# Design review: an antibody Fv against an RNA polymerase subunit H/Rpb5 domain

A surface that mixes greasy and charged side chains poses a double problem: a binder has to cover the hydrophobic groups while leaving the polar ones with water or a suitable partner. The target here, an RNA polymerase subunit H/Rpb5 C-terminal domain-containing protein, presented such a mixture, with tryptophan and leucine among asparagine, aspartate and lysine.

Target sequence: MNDNILWLNKLVPKHVLLKESDIEGKLSPLNITRDQLPKILLKDPALKALDEEAKPNDVVEVHRFSESAGSNLAYRLVVEE

Starting Fv: VH: QVQLQESGPGLVKPSETLSLTCTVSGFSIEYVLLHWVRQAPGKGLEWLGVIYYRGKTVYNTPFTSRLTISVDTSKNQFSLKLSSVTAADTAVYYCARDGFDYLRHWGQGTLVTVSS VL: EIVLTQSPDFQSVTPKEKVTITCRASQSVSSYLHWYQQKPDQSPKLLIKHASTLLSGIPSRFSGSGSGTDFTLTINSLEAEDAATYYCQQSSSPPLTFGQGTKLEIK

Every structure and every effect on binding described here was computed, and none was measured. Residues are numbered sequentially along each chain, without an antibody numbering scheme, and those labelled heavy or light belong to the binder. Each mutant was made from the running best and compared with it. The first running best was the starting Fv, which could not be placed reliably on the target.

## 1. Heavy R104Y

Heavy R104Y was predicted to be harmful. It exchanged a positive charge in CDR-H3 for an aromatic ring, but neither version had a dependable binding geometry from which to read a cause.

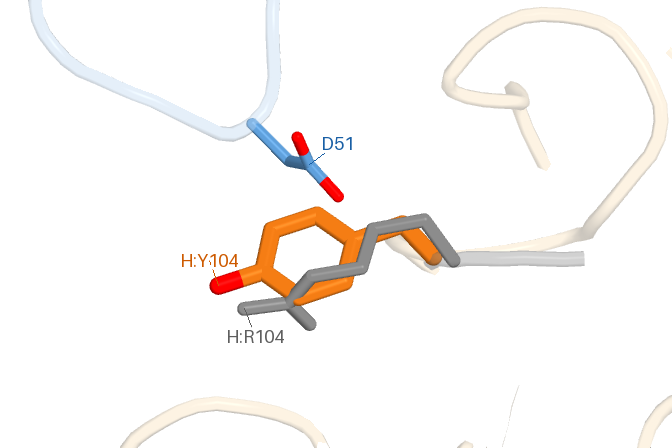
Heavy R104Y is shown near target D51, with the old side chain in gray, the new one in orange and the target residue in blue. These views use one predicted model apiece and draw its polar contacts as dashes; the text counts only contacts that most of the models share.

## 2. Heavy R97V

With heavy R97V, the modelled interaction got weaker. Valine removed a long, charged hydrogen-bond donor from the base of CDR-H3. The placement of the Fv remained uncertain, so no particular contact could be blamed.

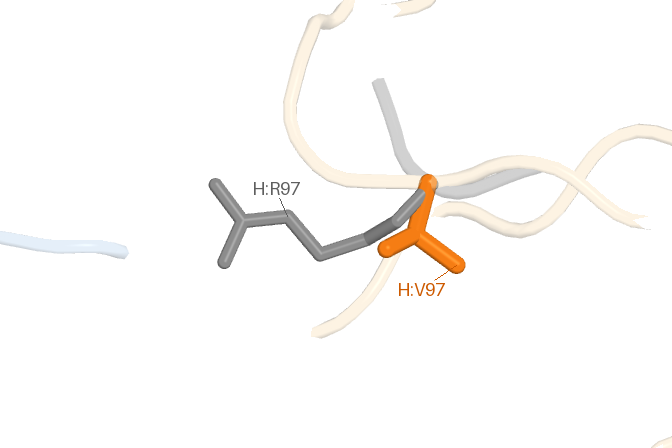
Heavy R97V is shown with the old binder overlaid on the new pose and no target residue near enough to draw.

## 3. Light Y32N/P94S

Light Y32N/P94S was predicted to destabilize the complex. CDR-L1 lost an aromatic ring and CDR-L3 a rigid proline, both in favor of small polar residues. Their effects could not be separated, and no trustworthy pose emerged.

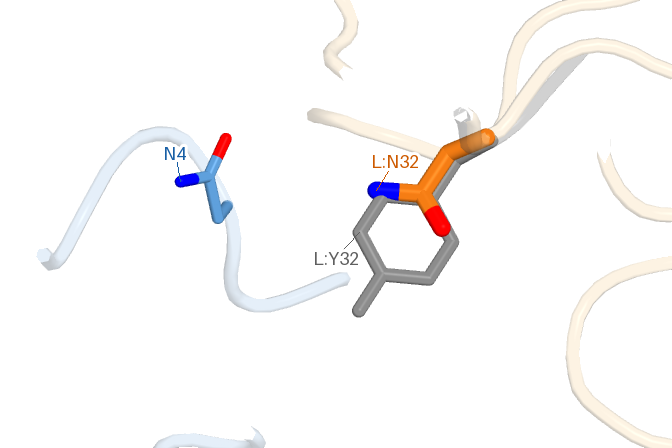
Light Y32N appears beside target N4, with the old binder overlaid on the new pose.

## 4. Heavy F100I / light S31N

The combination heavy F100I / light S31N was predicted to be damaging. A branched side chain replaced a flat ring in CDR-H3, and an amide replaced a hydroxyl in CDR-L1. The interface was too poorly defined to explain the loss.

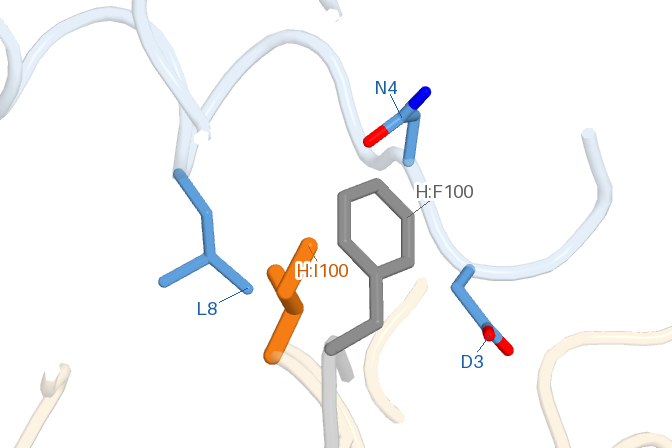
Heavy F100I appears with target D3, N4 and L8, with the old binder overlaid on the new pose.

## 5. Heavy E30F/Y52L

Heavy E30F/Y52L weakened the modelled interaction. Both mutations removed polar groups, from CDR-H1 and CDR-H2 respectively, but the greasier loops did not settle the Fv into a credible orientation.

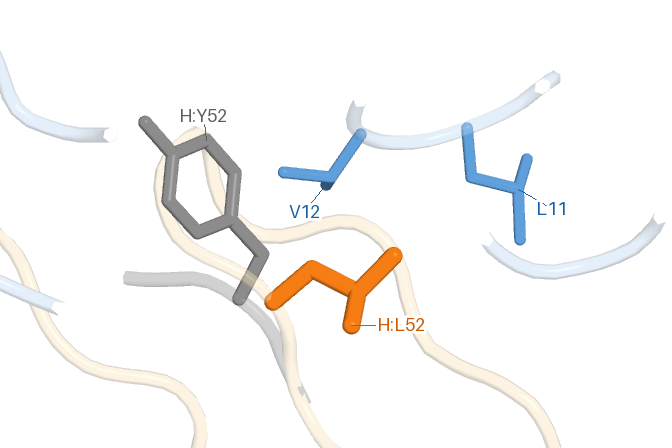
Heavy Y52L is shown by target L11 and V12, with the old binder superimposed on the new pose.

## 6. Heavy R104M / light P94G

Pairing heavy R104M with light P94G was predicted to be harmful. Methionine removed a CDR-H3 charge, and glycine probably loosened CDR-L3. The binding mode was still unresolved, and the starting Fv remained the running best.

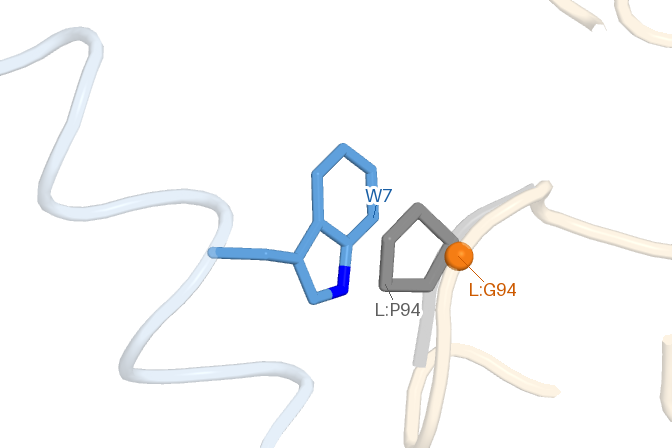
Light P94G is shown by target W7, with the old binder superimposed on the new pose.

## 7. Light L96M

Light L96M was predicted to stabilize the complex and became the running best. The Fv now took a defined position, with light M96 in CDR-L3 resting against target W7. Methionine is hydrophobic like leucine but unbranched and more flexible, which may have let it fit around the broad indole ring.

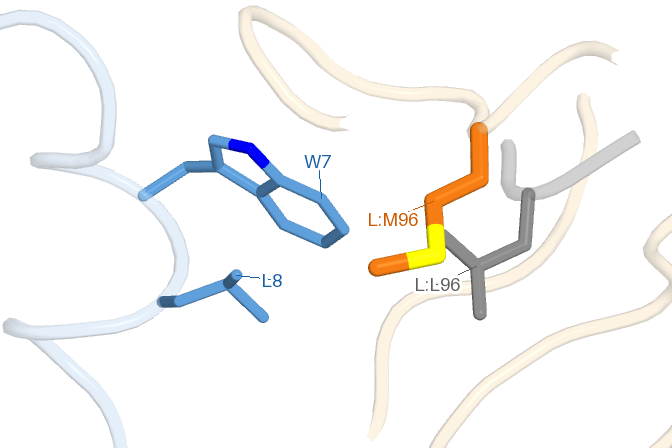
Light L96M is drawn with target W7 and L8.

## 8. Heavy Y52T

Heavy Y52T was predicted to be harmless but brought no clear gain, so it was not kept. Tyrosine at this CDR-H2 position had leaned on target V12, whereas threonine met target L11. Heavy F100 also picked up target H15 and V16. The contacts thus shifted without any evident net benefit.

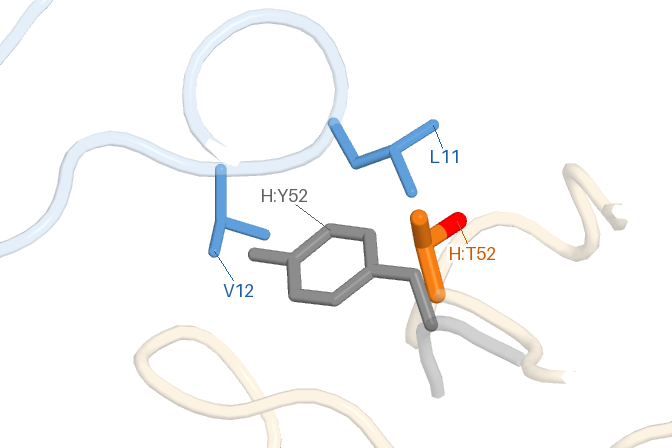
Heavy Y52T is drawn with target L11 and V12.

## 9. Heavy V32I / light P94S

The modelled interaction got stronger with heavy V32I / light P94S, and both mutations were carried forward. In CDR-H1, heavy V32 had grazed target A49, while isoleucine made no consistent target contact. Light S94 lay against target W7, as the proline had.

Elsewhere, heavy E30 gained contact with target P45, and heavy F100 with target L8 and N9. Heavy F100 lost its contact with target H63 and its backbone hydrogen bond to target K14, which also lost a salt bridge to heavy D98. The benefit may have come from reseating the loops, though neither mutation could be credited alone.

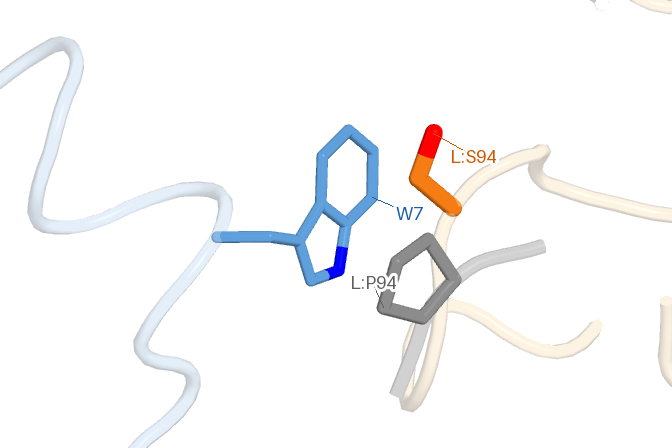
Light P94S is shown next to target W7.

## 10. Heavy E30F / light S92R

Heavy E30F / light S92R was predicted to destabilize the complex. Heavy E30 had rested on target P45, but phenylalanine only brushed target A49. Light S92 had skimmed target I5 and W7, and arginine added equally faint contacts with target D3 and N4, without a salt bridge. The larger residues seemed to trade real packing for glancing contact.

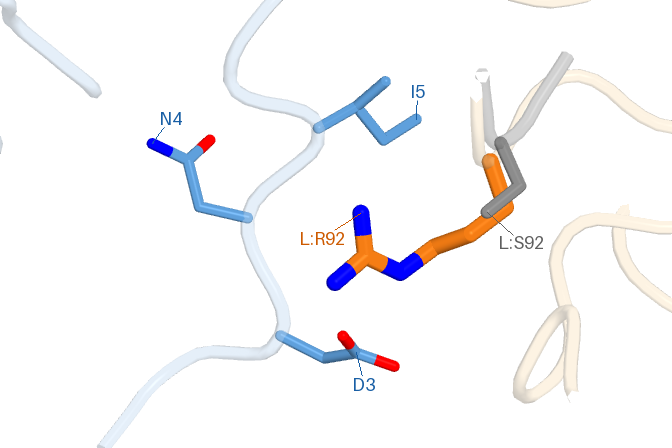
Light S92R is shown with target D3, N4 and I5.

## 11. Light S91W/S94I

Light S91W/S94I was predicted to be severely damaging. In the running best, light S91 made a backbone hydrogen bond to target W7, and light S94 sat against the same residue. The mutant could no longer be positioned reliably. Added bulk in CDR-L3 plausibly crowded the space that the target tryptophan needed.

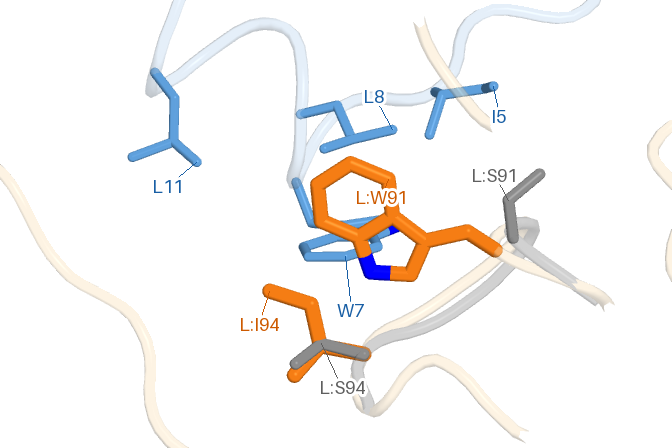
Light S91W/S94I is overlaid on the earlier pose, with target I5, W7, L8 and L11.

## 12. Heavy Y52S

Heavy Y52S made the modelled interaction much stronger and became the running best. Tyrosine had contacted target L11 and V12, while serine kept only target L11. Heavy Y31 gained contact with target V12, and heavy K56 parted from target L11.

Removing the ring may have let neighboring residues settle better against this hydrophobic stretch. Size alone was an incomplete explanation, since threonine had brought no gain. Its extra methyl group, or the earlier background in which it was tried, could have made the difference.

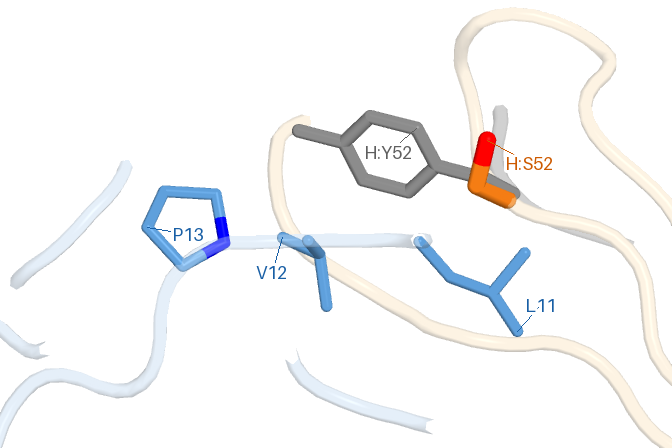
Heavy Y52S appears with target L11, V12 and P13.

## 13. Heavy S52W/Y102H

Heavy S52W/Y102H was predicted to destabilize the complex greatly. Tryptophan reached beyond target L11 to V12 and P13, while heavy Y31 lost target P13 and heavy K56 returned to target L11. In CDR-H3, histidine preserved the tyrosine's hydrogen bond to target D51 but not its packing. Competition between the tryptophan and heavy Y31 was a plausible cause, although either mutation could have contributed.

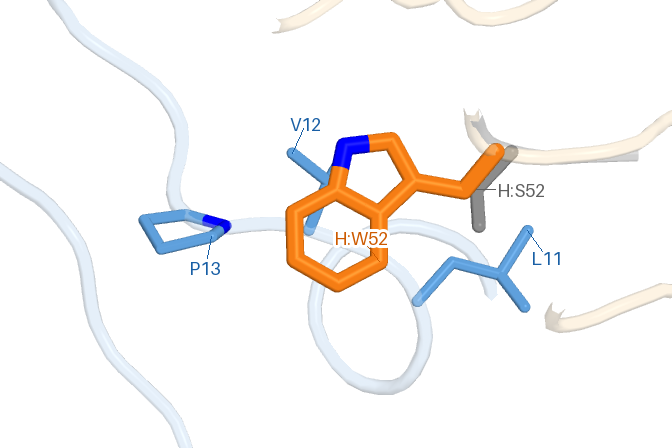
Heavy S52W appears with target L11, V12 and P13.

## 14. Heavy S52K / light Y32D

With heavy S52K / light Y32D, the modelled interaction got far weaker. Heavy S52 had touched target L11, while light Y32 had covered target D3 and I5 and hydrogen-bonded to that aspartate. The mutant had no dependable pose. In the earlier geometry it would have put a charge beside leucine and one carboxylate near another, both likely to be costly.

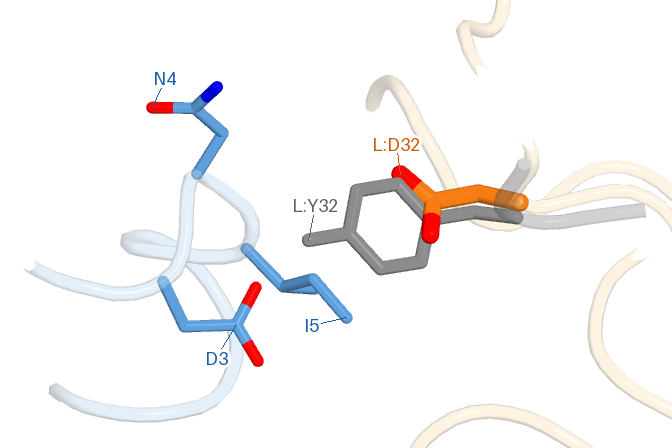
Light Y32D is overlaid on the earlier pose, with target D3, N4 and I5.

## 15. Light S94L

Light S94L was predicted to be very harmful. Leucine still met target W7, but heavy W47 and V58 lost their hold on that ring, and heavy S52 lost target L11. New contacts from heavy K56 to target L11 and heavy F100 to target V16 did not compensate, nor did the restored salt bridge between heavy D98 and target K14. The larger side chain apparently disturbed the seat that both chains formed for the tryptophan.

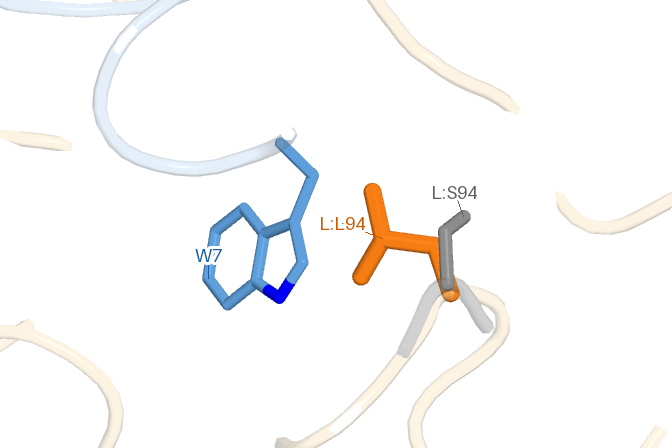
Light S94L is drawn beside target W7.

## 16. Heavy V50M

Heavy V50M left the modelled interaction much weaker. Valine in CDR-H2 had only skimmed target W7 and L11, whereas methionine pressed against both and against target L8. Light Y32 gained target N4 and light M96 gained target L8, but heavy S52 lost target L11. The added contacts did not explain the result, though methionine may have taken up room that the target helix needed.

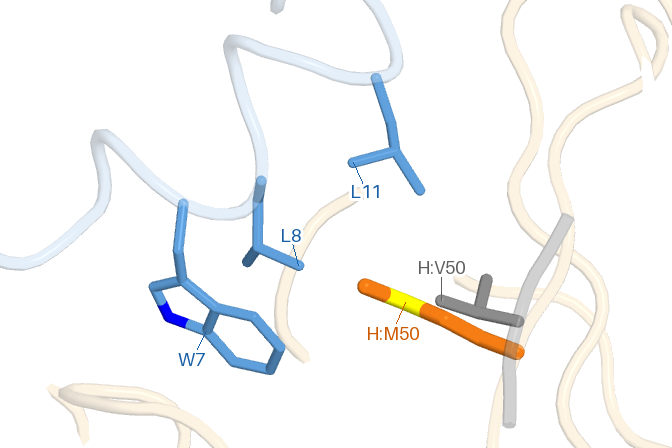
Heavy V50M is drawn among target W7, L8 and L11.

## 17. Heavy F100Y

Heavy F100Y was predicted to be tolerated, with essentially no change, and was not carried forward. Phenylalanine had spanned target I5, L8, N9, V12 and K14. Tyrosine gave up the packing with target I5 and N9 but hydrogen-bonded to the latter's backbone, and heavy K56 regained target L11. These gains and losses may have roughly cancelled.

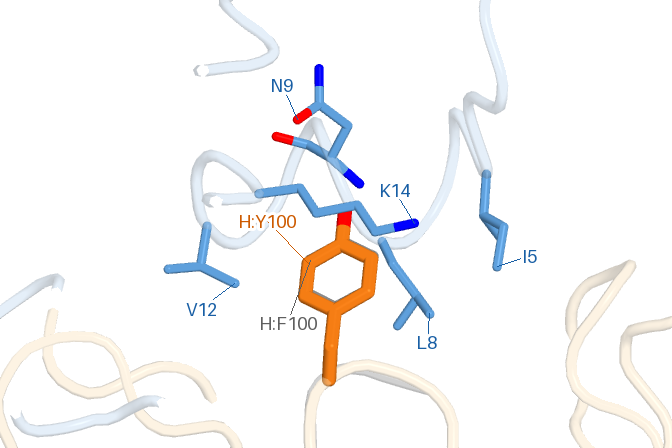
Heavy F100Y is shown with target I5, L8, N9, V12 and K14.

## The overall best and what the predictions favored

The overall best was mutant 12, which carried heavy V32I/Y52S and light P94S/L96M. Its interface was predicted with confidence, and its modelled interaction was far stronger than that of the starting Fv.

Final Fv: VH: QVQLQESGPGLVKPSETLSLTCTVSGFSIEYILLHWVRQAPGKGLEWLGVISYRGKTVYNTPFTSRLTISVDTSKNQFSLKLSSVTAADTAVYYCARDGFDYLRHWGQGTLVTVSS VL: EIVLTQSPDFQSVTPKEKVTITCRASQSVSSYLHWYQQKPDQSPKLLIKHASTLLSGIPSRFSGSGSGTDFTLTINSLEAEDAATYYCQQSSSSPMTFGQGTKLEIK

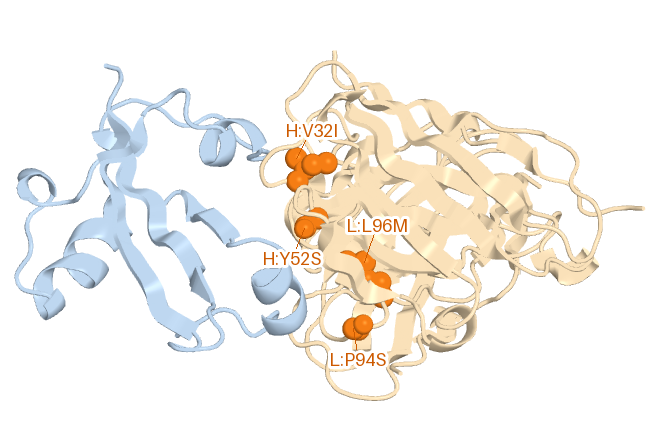
The whole complex is shown with the target in pale blue, the binder in pale orange and the side chains that differ from the start as orange spheres.

The predictions favored a roomy, largely hydrophobic seat for target W7, built from heavy W47 and V58, a flexible light M96 and a small light S94, with a backbone hydrogen bond from light S91. Heavy L33, S52 and V58 met target L11, and serine was the only replacement for heavy Y52 predicted to help. Aromatic rings covered the adjoining surface: heavy Y31 lay across target V12, P13, H15, P45 and A46, while phenylalanine or tyrosine at heavy position 100 suited target L8, V12 and K14.

Around this core, the favored design offered hydrogen-bond donors and positive charges. Light Y32 bonded to target D3, and heavy R97 to the backbone of target A49. Target D51 accepted a hydrogen bond from heavy Y102 and formed salt bridges with heavy R104 and light K49.

The predictions argued against removing heavy R97 or R104, and against added bulk at heavy position 50 or light position 94. With less certainty, because the mutations came in pairs, they also disfavored a large or charged residue at heavy position 52, tryptophan at light position 91 and an acid facing target D3. Overall, they favored compact side chains around target W7 and L11, aromatic cover beside them and polar partners for the target's aspartates.